User: The target is a nucleoside-triphosphatase from Winogradskyella: MIYILTGDIRIGKTTALLDWCKNRSDTDGVLCPDDDKGKRYFLNIKSKNSYPLAANTNTEEDNIVSIGPFQFLKSSFQNANDYLVHCNEKRDYSYLIVDELGKLELKNVGLHDSAKHIVIQHENSKSHHIILVVRESLLSEIIEHYNISQYSVLRKEDLEILK

The starting design is a 72-residue minibinder: MRDARALRRRILEHDPDDWDLEEIDRLKRLLEAGRADLPGSDASGAEREEFMRLFNAAMKIVLAAEAKKRAQ

Structure prediction before any mutation:
Amino acid sequence: MIYILTGDIRIGKTTALLDWCKNRSDTDGVLCPDDDKGKRYFLNIKSKNSYPLAANTNTEEDNIVSIGPFQFLKSSFQNANDYLVHCNEKRDYSYLIVDELGKLELKNVGLHDSAKHIVIQHENSKSHHIILVVRESLLSEIIEHYNISQYSVLRKEDLEILK
Amino acid sequence: MRDARALRRRILEHDPDDWDLEEIDRLKRLLEAGRADLPGSDASGAEREEFMRLFNAAMKIVLAAEAKKRAQ
């Protein structure tokens, strides 16, 4: 089953997912929280490894991918994609979280390499589900880009309904 | 300091009309975080003045972009 977690820009879809995962043993995937300075990083849910996503002035140019004024580490996207592919192969979850699909993925970069396979392989699954995090303004474009025909839209408050 | 300076220059170099409200909110938070680090830094008086000039210029652009998006 494909779930798409979307909603208001103000809060805290990642924070809601972090809290939801704390009391579960059947979740895996990649979250993208902010540090205390507002810089994004990836968190691998079961392995608990975290690594920066925001680039800095010491980052080499060939390791940077950009969207507007924001700069990210290509190597961190590669690490996150590799982790998601590994999760998809193991199927040691009820819910696989992909946080988030946005403007980079619409350009076939960022998390695109894992997401394109994960979406196809979970659309008709009864035992393994995915949660895609998508900002509300991009929801229609992401659905079209990945040819998602069967999905349920969630708000952060709906996470408690999931078994 | 160098990361905050680089961000402010990238803000000045990009078209604010391309930003959505979530991106605008992130830019505000990143700019404020850079400003909050300034008092504890090794920066000279001249470096602090330049920092504040670039901060004010970038924040003005971000706040104008926010106002424009909210009016739509």
């Amino acid at each position: 089953m494909i779930y798409i977690l979307t909603g208001d820009i103000r809060i805290g879809k990642t924070t809601a997912l972090l809290d939801w995962c704390k009391n579960r043993s059947d979740t895996d995937g990649v979250l993208c929280p902010d540090d205390d300075k507002g810089k994004r990083y990836f968190l691998n849910i079961k392995s608990k490894n975290s690594y920066p996503l925001a680039a800095n002035t010491n980052t080499e140019e060939d390791n940077i991918v950009s969207i507007g004024p924001f700069q990210f580490l290509k190597s961190s996207f590669q690490n996150a994609n590799d982790y998601l592919v590994h999760c998809n192969e193991k199927r040691d979850y009820s819910y696989l979280i992909v946080d988030e699909l946005g403007k980079l993925e619409l350009k076939n970069v960022g998390l695109h390499d894992s997401a394109k396979h994960i979406v196809i392989q979970h659309e008709n699954s009864k035992s393994h589900h995915i949660i895609l995090v998508v900002r509300e303004s991009l929801l229609s474009e992401i659905i079209e880009h990945y040819n998602i025909s069967q999905y349920s839209v969630l708000r952060k408050e709906d996470l408690e309904i999931l078994k | 300091m160098r990361d905050a300076r680089a961000l402010r220059r990238r803000i000045l170099e990009h078209d604010p009309d391309d930003w959505d409200l979530e991106e605008i909110d992130r830019l505000k938070r990143l700019l404020e975080a850079g400003r909050a680090d300034l008092p504890g830094s090794d920066a000279s008086g001249a470096e602090r003045e330049e920092f504040m000039r670039l901060f004010n210029a970038a924040m003005k652009i971000v706040l104008a972009a926010e106002a424009k998006k909210r009016a739509q």

Expert: Every structure and every effect on binding described here is a computed prediction, not a measurement.

User: What do M1P and D18E do to the binder?

Expert: The pair is predicted to be strongly deleterious, leaving no reliable binding pose. In the starting design, our baseline, Met1 has no steady target contact, and loop residue Asp18 hydrogen-bonds to the target's Lys103 through its backbone. Glutamate could offer the same backbone bond, so the contacts don't explain the result.

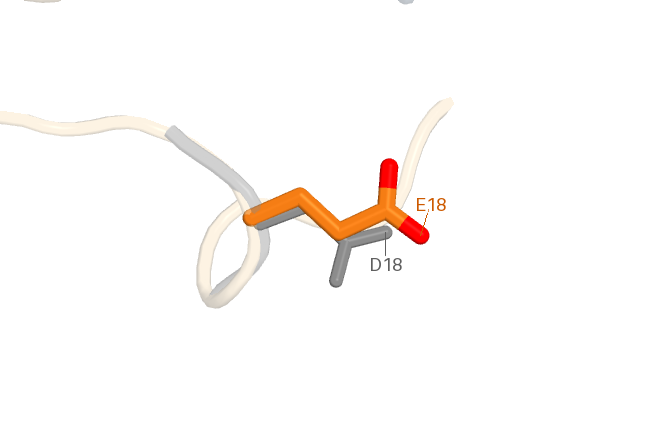
D18E overlaid on the baseline pose, with the old side chain gray and the new one orange; target residues, blue in close-ups, are too distant to appear. Dashes in these pictures mark polar contacts in a single prediction; the text counts only contacts that most of the models share.

User: What about D3E, A6L and R10M in helix 1?

Expert: This variant is also predicted to be strongly deleterious. The binder's Asp3 forms a salt bridge with the target's Lys39, rests against Asn56 and hydrogen-bonds to Thr57, whereas Glu3 holds no steady contact here. The binder's Arg10 hydrogen-bonds to the backbone of the target's Pro69 and lies against Pro69 and Gln71; methionine cannot donate that bond and only grazes the proline. Leu6 meets Thr57 more fully than alanine does, apparently too little to compensate.

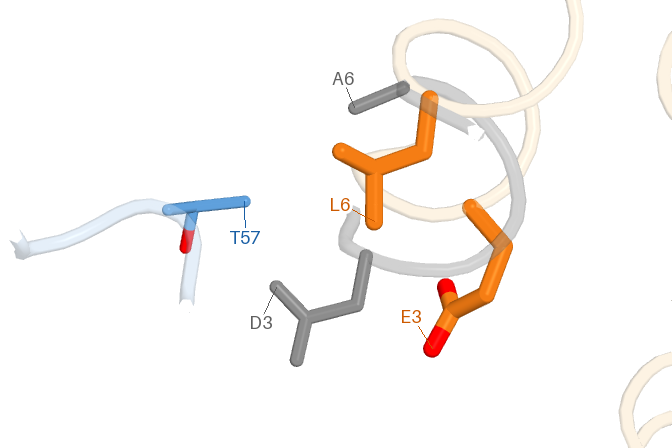
D3E and A6L near target Thr57, with the old binder overlaid on the new pose.

User: And H14S with E22W?

Expert: Together they are predicted to be neutral, so the baseline stands. Loop residue His14 lies against the target's Gly68 and Pro69 and hydrogen-bonds to the Gly68 backbone, while the smaller serine just brushes them. In helix 2, Trp22 keeps glutamate's packing against the target's Ile9 and Arg135, losing a salt bridge to Arg135 but also a like-charge approach to Glu100. The binder's Arg26 gains a hydrogen bond to the target's Gly38 backbone. Gains and losses may cancel.

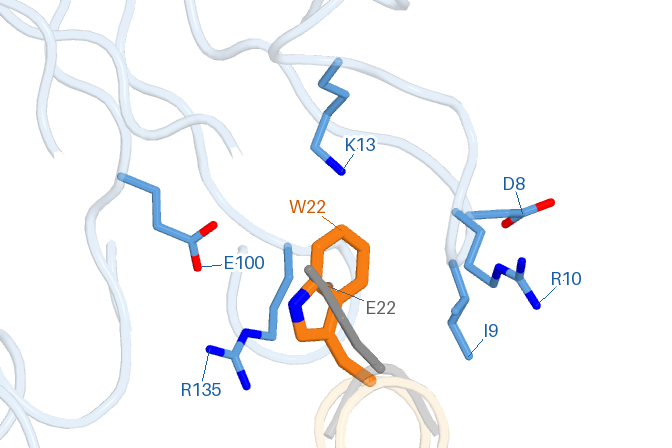
E22W among target residues including Ile9, Glu100 and Arg135.

User: How do L21K and E23I in helix 2 fare?

Expert: They are predicted to be highly deleterious, and no dependable complex emerges. Leu21 only skims the target's Ile9, but Glu23 rests on Phe70 and pairs with Lys103. Isoleucine cannot form that salt bridge, and Lys21 adds positive charge facing an already basic surface. Either could contribute.

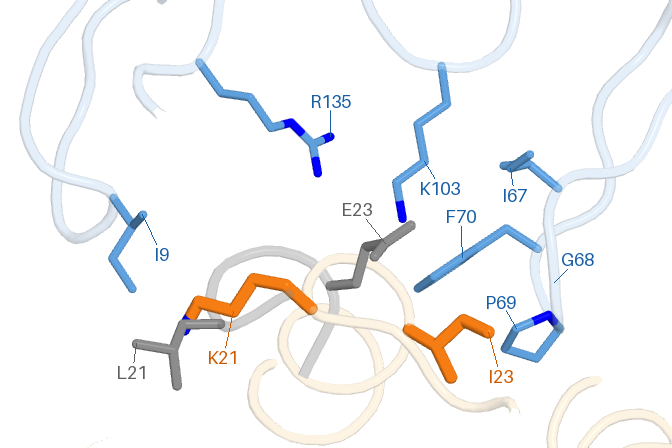
E23I and L21K on the baseline pose, near target Ile9, Phe70, Lys103 and Arg135.

User: Suppose the substitutions are R10Y, H14N and R26H.

Expert: The effect is predicted to be strongly deleterious, with the binder's placement uncertain. The binder's Arg10 and His14 both hydrogen-bond to the target's Gly68–Pro69 backbone. Its Arg26, in helix 2, pairs with the target's Asp34 and lies against Arg40 and Phe70, despite sharing Arg40's charge. Histidine is shorter and mostly uncharged, so it probably cannot keep that salt bridge, though the three changes can't be separated.

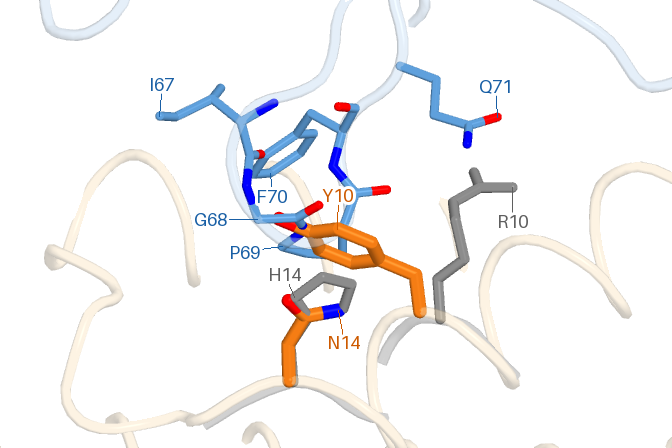
R10Y and H14N on the baseline pose, beside target Gly68, Pro69 and Gln71.

User: What if R10Y comes with L7M and L27D?

Expert: That combination is predicted to be severely deleterious too, without a trustworthy pose. All three binder positions meet the target's Pro69: Leu7 lightly, Arg10 with a hydrogen bond, and Leu27, from helix 2, by packing that extends to Phe70. These nonpolar rings suit leucine, whereas aspartate would probably be buried without a partner for its charge.

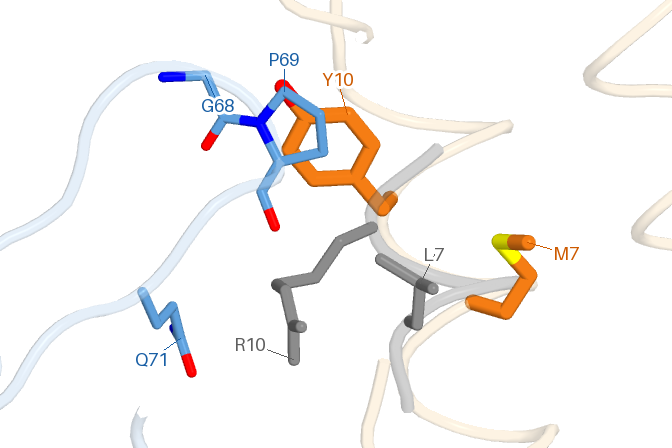
R10Y and L7M on the baseline pose, by target Gly68, Pro69 and Gln71.

User: What happens with R2H, L7E and D37T?

Expert: This set is predicted to be strongly deleterious, with no credible docking. The binder's Arg2 rests on the target's Thr57, and its loop residue Asp37 pairs with the target's Lys37, a salt bridge threonine cannot make. Glu7 would also bring charge near the nonpolar Pro69 that Leu7 grazes. No single cause stands out.

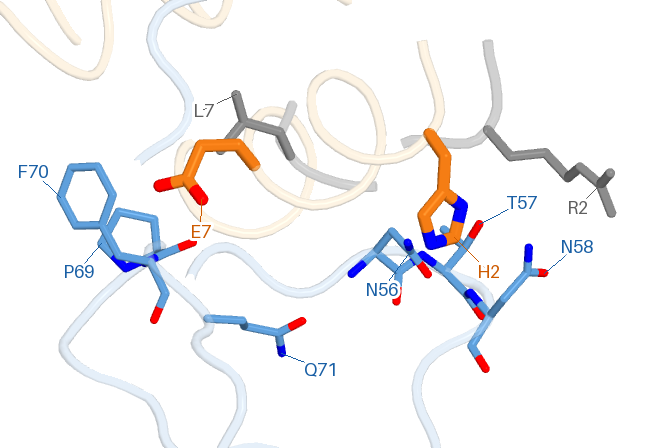
R2H and L7E on the baseline pose, near target Thr57 and Pro69.

User: How about D3L and E23D?

Expert: The variant is predicted to be strongly deleterious. Leu3 loses all of aspartate's contacts with the target's Lys39, Asn56 and Thr57, as expected of a side chain with no charge or hydrogen-bonding groups. Asp23 keeps the contacts with the target's Phe70 and Lys103 and adds a salt bridge to Arg135. The binder's Asp20 gains a hydrogen bond to the target's Ser137, while its Arg26 comes near the like-charged Arg135. The losses at position 3 look the likelier cause.

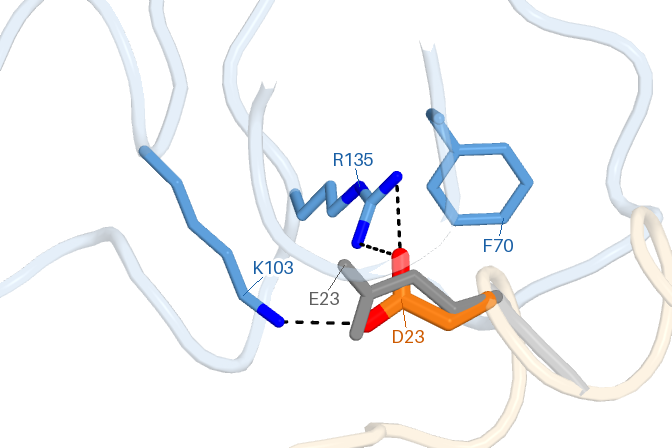
E23D with target Phe70, Lys103 and Arg135.

User: And E23D paired with M1P?

Expert: This pairing is predicted to be beneficial and becomes the baseline. Pro1, like methionine, has no steady target contact. The shorter Asp23 again bridges the target's Lys103 and Arg135 while touching Phe70. The Asp20–Ser137 hydrogen bond returns, as does Arg26's approach to Arg135, but now the binder retains Asp3. One carboxylate serving two positive groups plausibly explains the gain, although E23D is never tested alone.

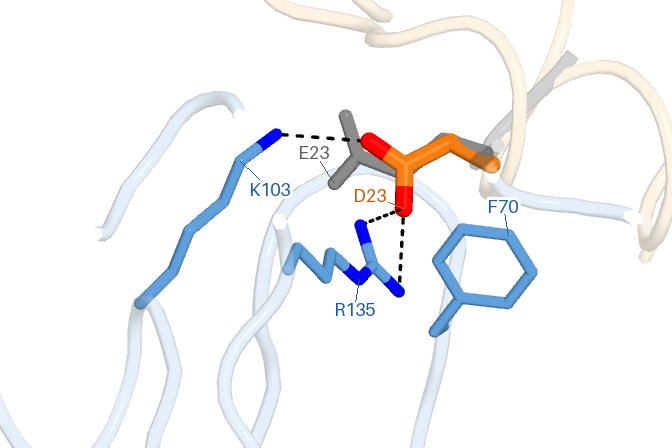
E23D beside target Phe70, Lys103 and Arg135.

User: From there, what do R26V and R70W do?

Expert: They are predicted to be highly deleterious, yielding no convincing pose. The binder's Arg70, in helix 3, sits near the target's Arg10, and its Arg26 near the target's Arg40 and Arg135, so both substitutions remove like-charge neighbors. But valine cannot pair with the target's Asp34 and has less reach toward Phe70, which may matter more. The bulky tryptophan could also contribute.

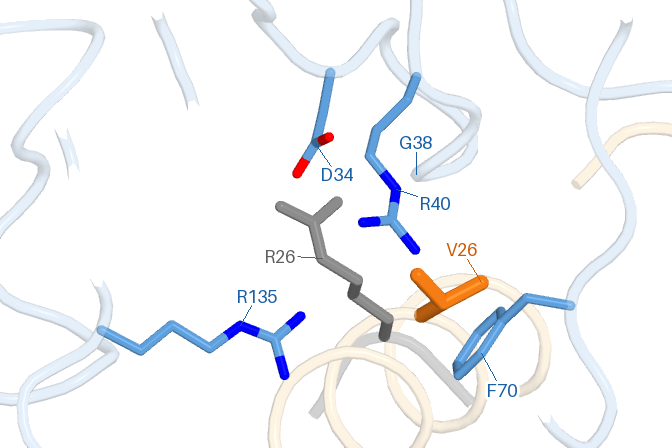
R26V on the baseline pose, among target Asp34, Arg40, Phe70 and Arg135.

User: What about L21E and A33D?

Expert: These are predicted to be strongly deleterious, with no reliable complex. In the baseline, helix 2 residues Leu21 and Ala33 rest against the target's Ile9 and Lys37, respectively. Acids might seem suited to this basic surface, but glutamate is a poor partner for isoleucine and aspartate tends to weaken helices, which may outweigh any attraction.

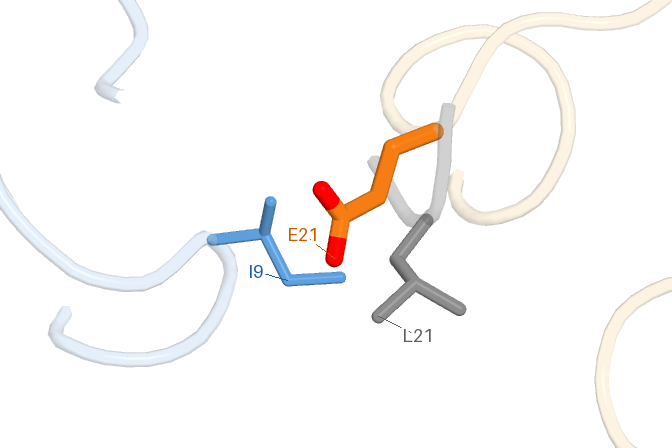
L21E on the baseline pose, next to target Ile9.

User: How does the binder respond to D18E, E32D and I61T?

Expert: The trio is predicted to be beneficial, and all three carry into the baseline. Glu18 keeps the backbone hydrogen bond to the target's Lys103. Position 32 in helix 2 and position 61 in helix 3 have no steady target contact before or after, and the binder's Asp37 loses its salt bridge to the target's Lys37. The contacts don't account for the gain. M1P and D18E, unfavorable together in the starting design, now coexist, so context seems to matter.

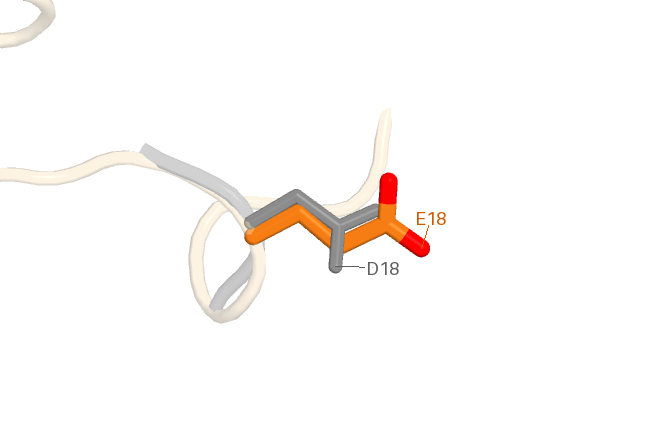
D18E, with no target residue near enough to draw.

User: What of D42N and N56V in the binder?

Expert: The outcome is predicted to be severely deleterious, and the pose becomes uncertain. Neither loop residue Asp42 nor helix 3 residue Asn56 steadily touches the target, so the contacts offer no explanation. An effect on the binder's own fold is possible.

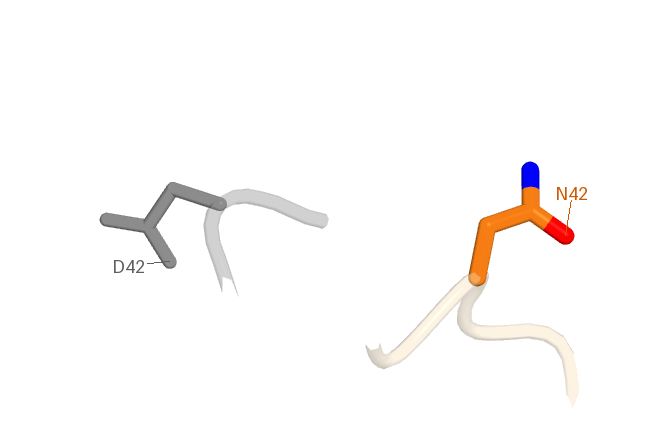
D42N on the baseline pose, with no target residue in range.

User: Suppose tyrosines go in, as D3Y, R10Y and D25Y.

Expert: That is predicted to be strongly deleterious, leaving no dependable pose. Tyrosine cannot reproduce Asp3's salt bridge to the target's Lys39 and may fit poorly where the binder's Arg10 now hydrogen-bonds to both the Pro69 backbone and Gln71. Asp25, in helix 2, only brushes the target's Ile9 and Arg10, so the helix 1 changes seem likelier causes.

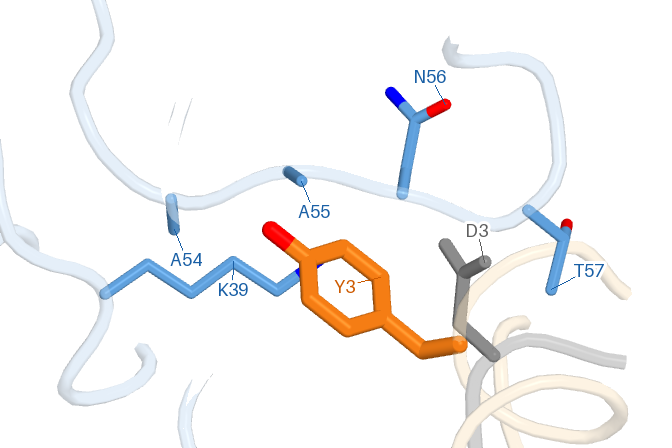
D3Y on the baseline pose, near target Lys39, Asn56 and Thr57.

User: And D3E, R26Q and L30K?

Expert: This variant is predicted to be deleterious, though less drastically. Glu3 keeps the contacts with the target's Asn56 and Thr57 this time, but lacks the Lys39 salt bridge. Gln26 still touches the target's Phe70 but loses Asp34 and Arg40. In helix 2, Leu30 covers the target's Gly38, Lys39 and Phe70, whereas Lys30 meets only Phe70, perhaps repelled by the nearby positive charges. The binder's Ala33 also leaves the target's Lys37.

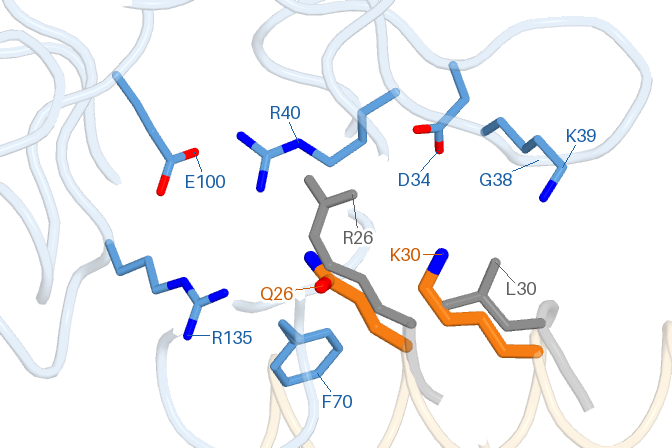
R26Q and L30K among target Asp34, Gly38, Lys39, Arg40 and Phe70.

User: What does R35L do alongside N56V?

Expert: Together they are predicted to be highly deleterious, with no credible placement. Neither the binder's Arg35, in helix 2, nor its Asn56 has a steady target contact, so the interface doesn't explain this. Both N56V variants fare badly, perhaps because valine disturbs helix 3, but neither isolates it.

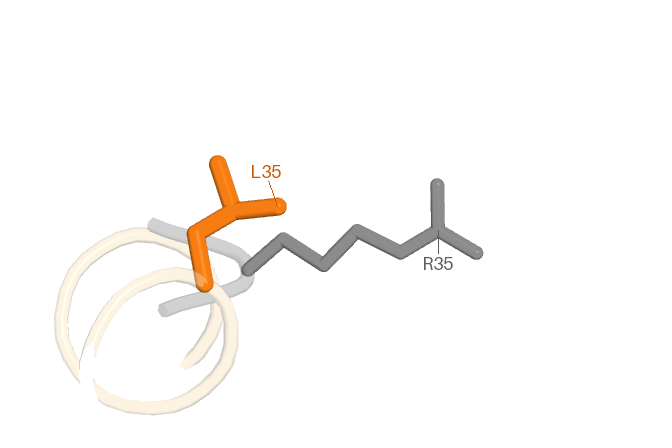
R35L on the baseline pose, with no target residue close enough to show.

User: Which design is best overall?

Expert: The baseline carrying M1P, D18E, E23D, E32D and I61T is predicted to improve on the start, with a confidently modelled interface: PRDARALRRRILEHDPDEWDLEDIDRLKRLLDAGRADLPGSDASGAEREEFMRLFNAAMKTVLAAEAKKRAQ

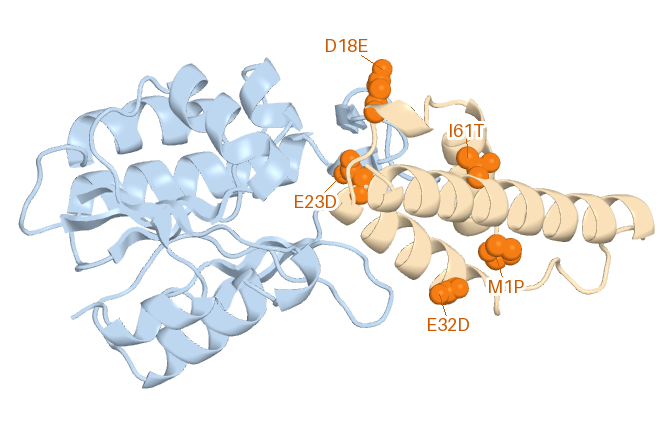
The final complex, with the target pale blue, the binder pale orange and the changed side chains as orange spheres.

User: What does this target want from a binder?

Expert: The predictions favor acids facing its basic residues: binder Asp3 at Lys39 and Thr57, Asp20 at Arg135 and Ser137, and Asp23 between Lys103 and Arg135. They favor long, positive side chains in Arg26 and Arg29, opposite the target's Asp34, and a hydrogen-bond donor in Arg10, reaching the Pro69 backbone and Gln71. Nonpolar Trp19, Leu27 and Leu30 cover the target's Pro69–Phe70 patch, while binder positions 14 and 22 appear more flexible, tolerating serine and tryptophan together.

The predictions discourage replacing the binder's Asp3, Arg10 or Arg26, removing the acid at 23, or putting charge at Leu21, Leu27 or Leu30. Even positions away from the target, such as the binder's Asn56, call for care. Since every variant combines substitutions, these preferences for individual positions remain inferences.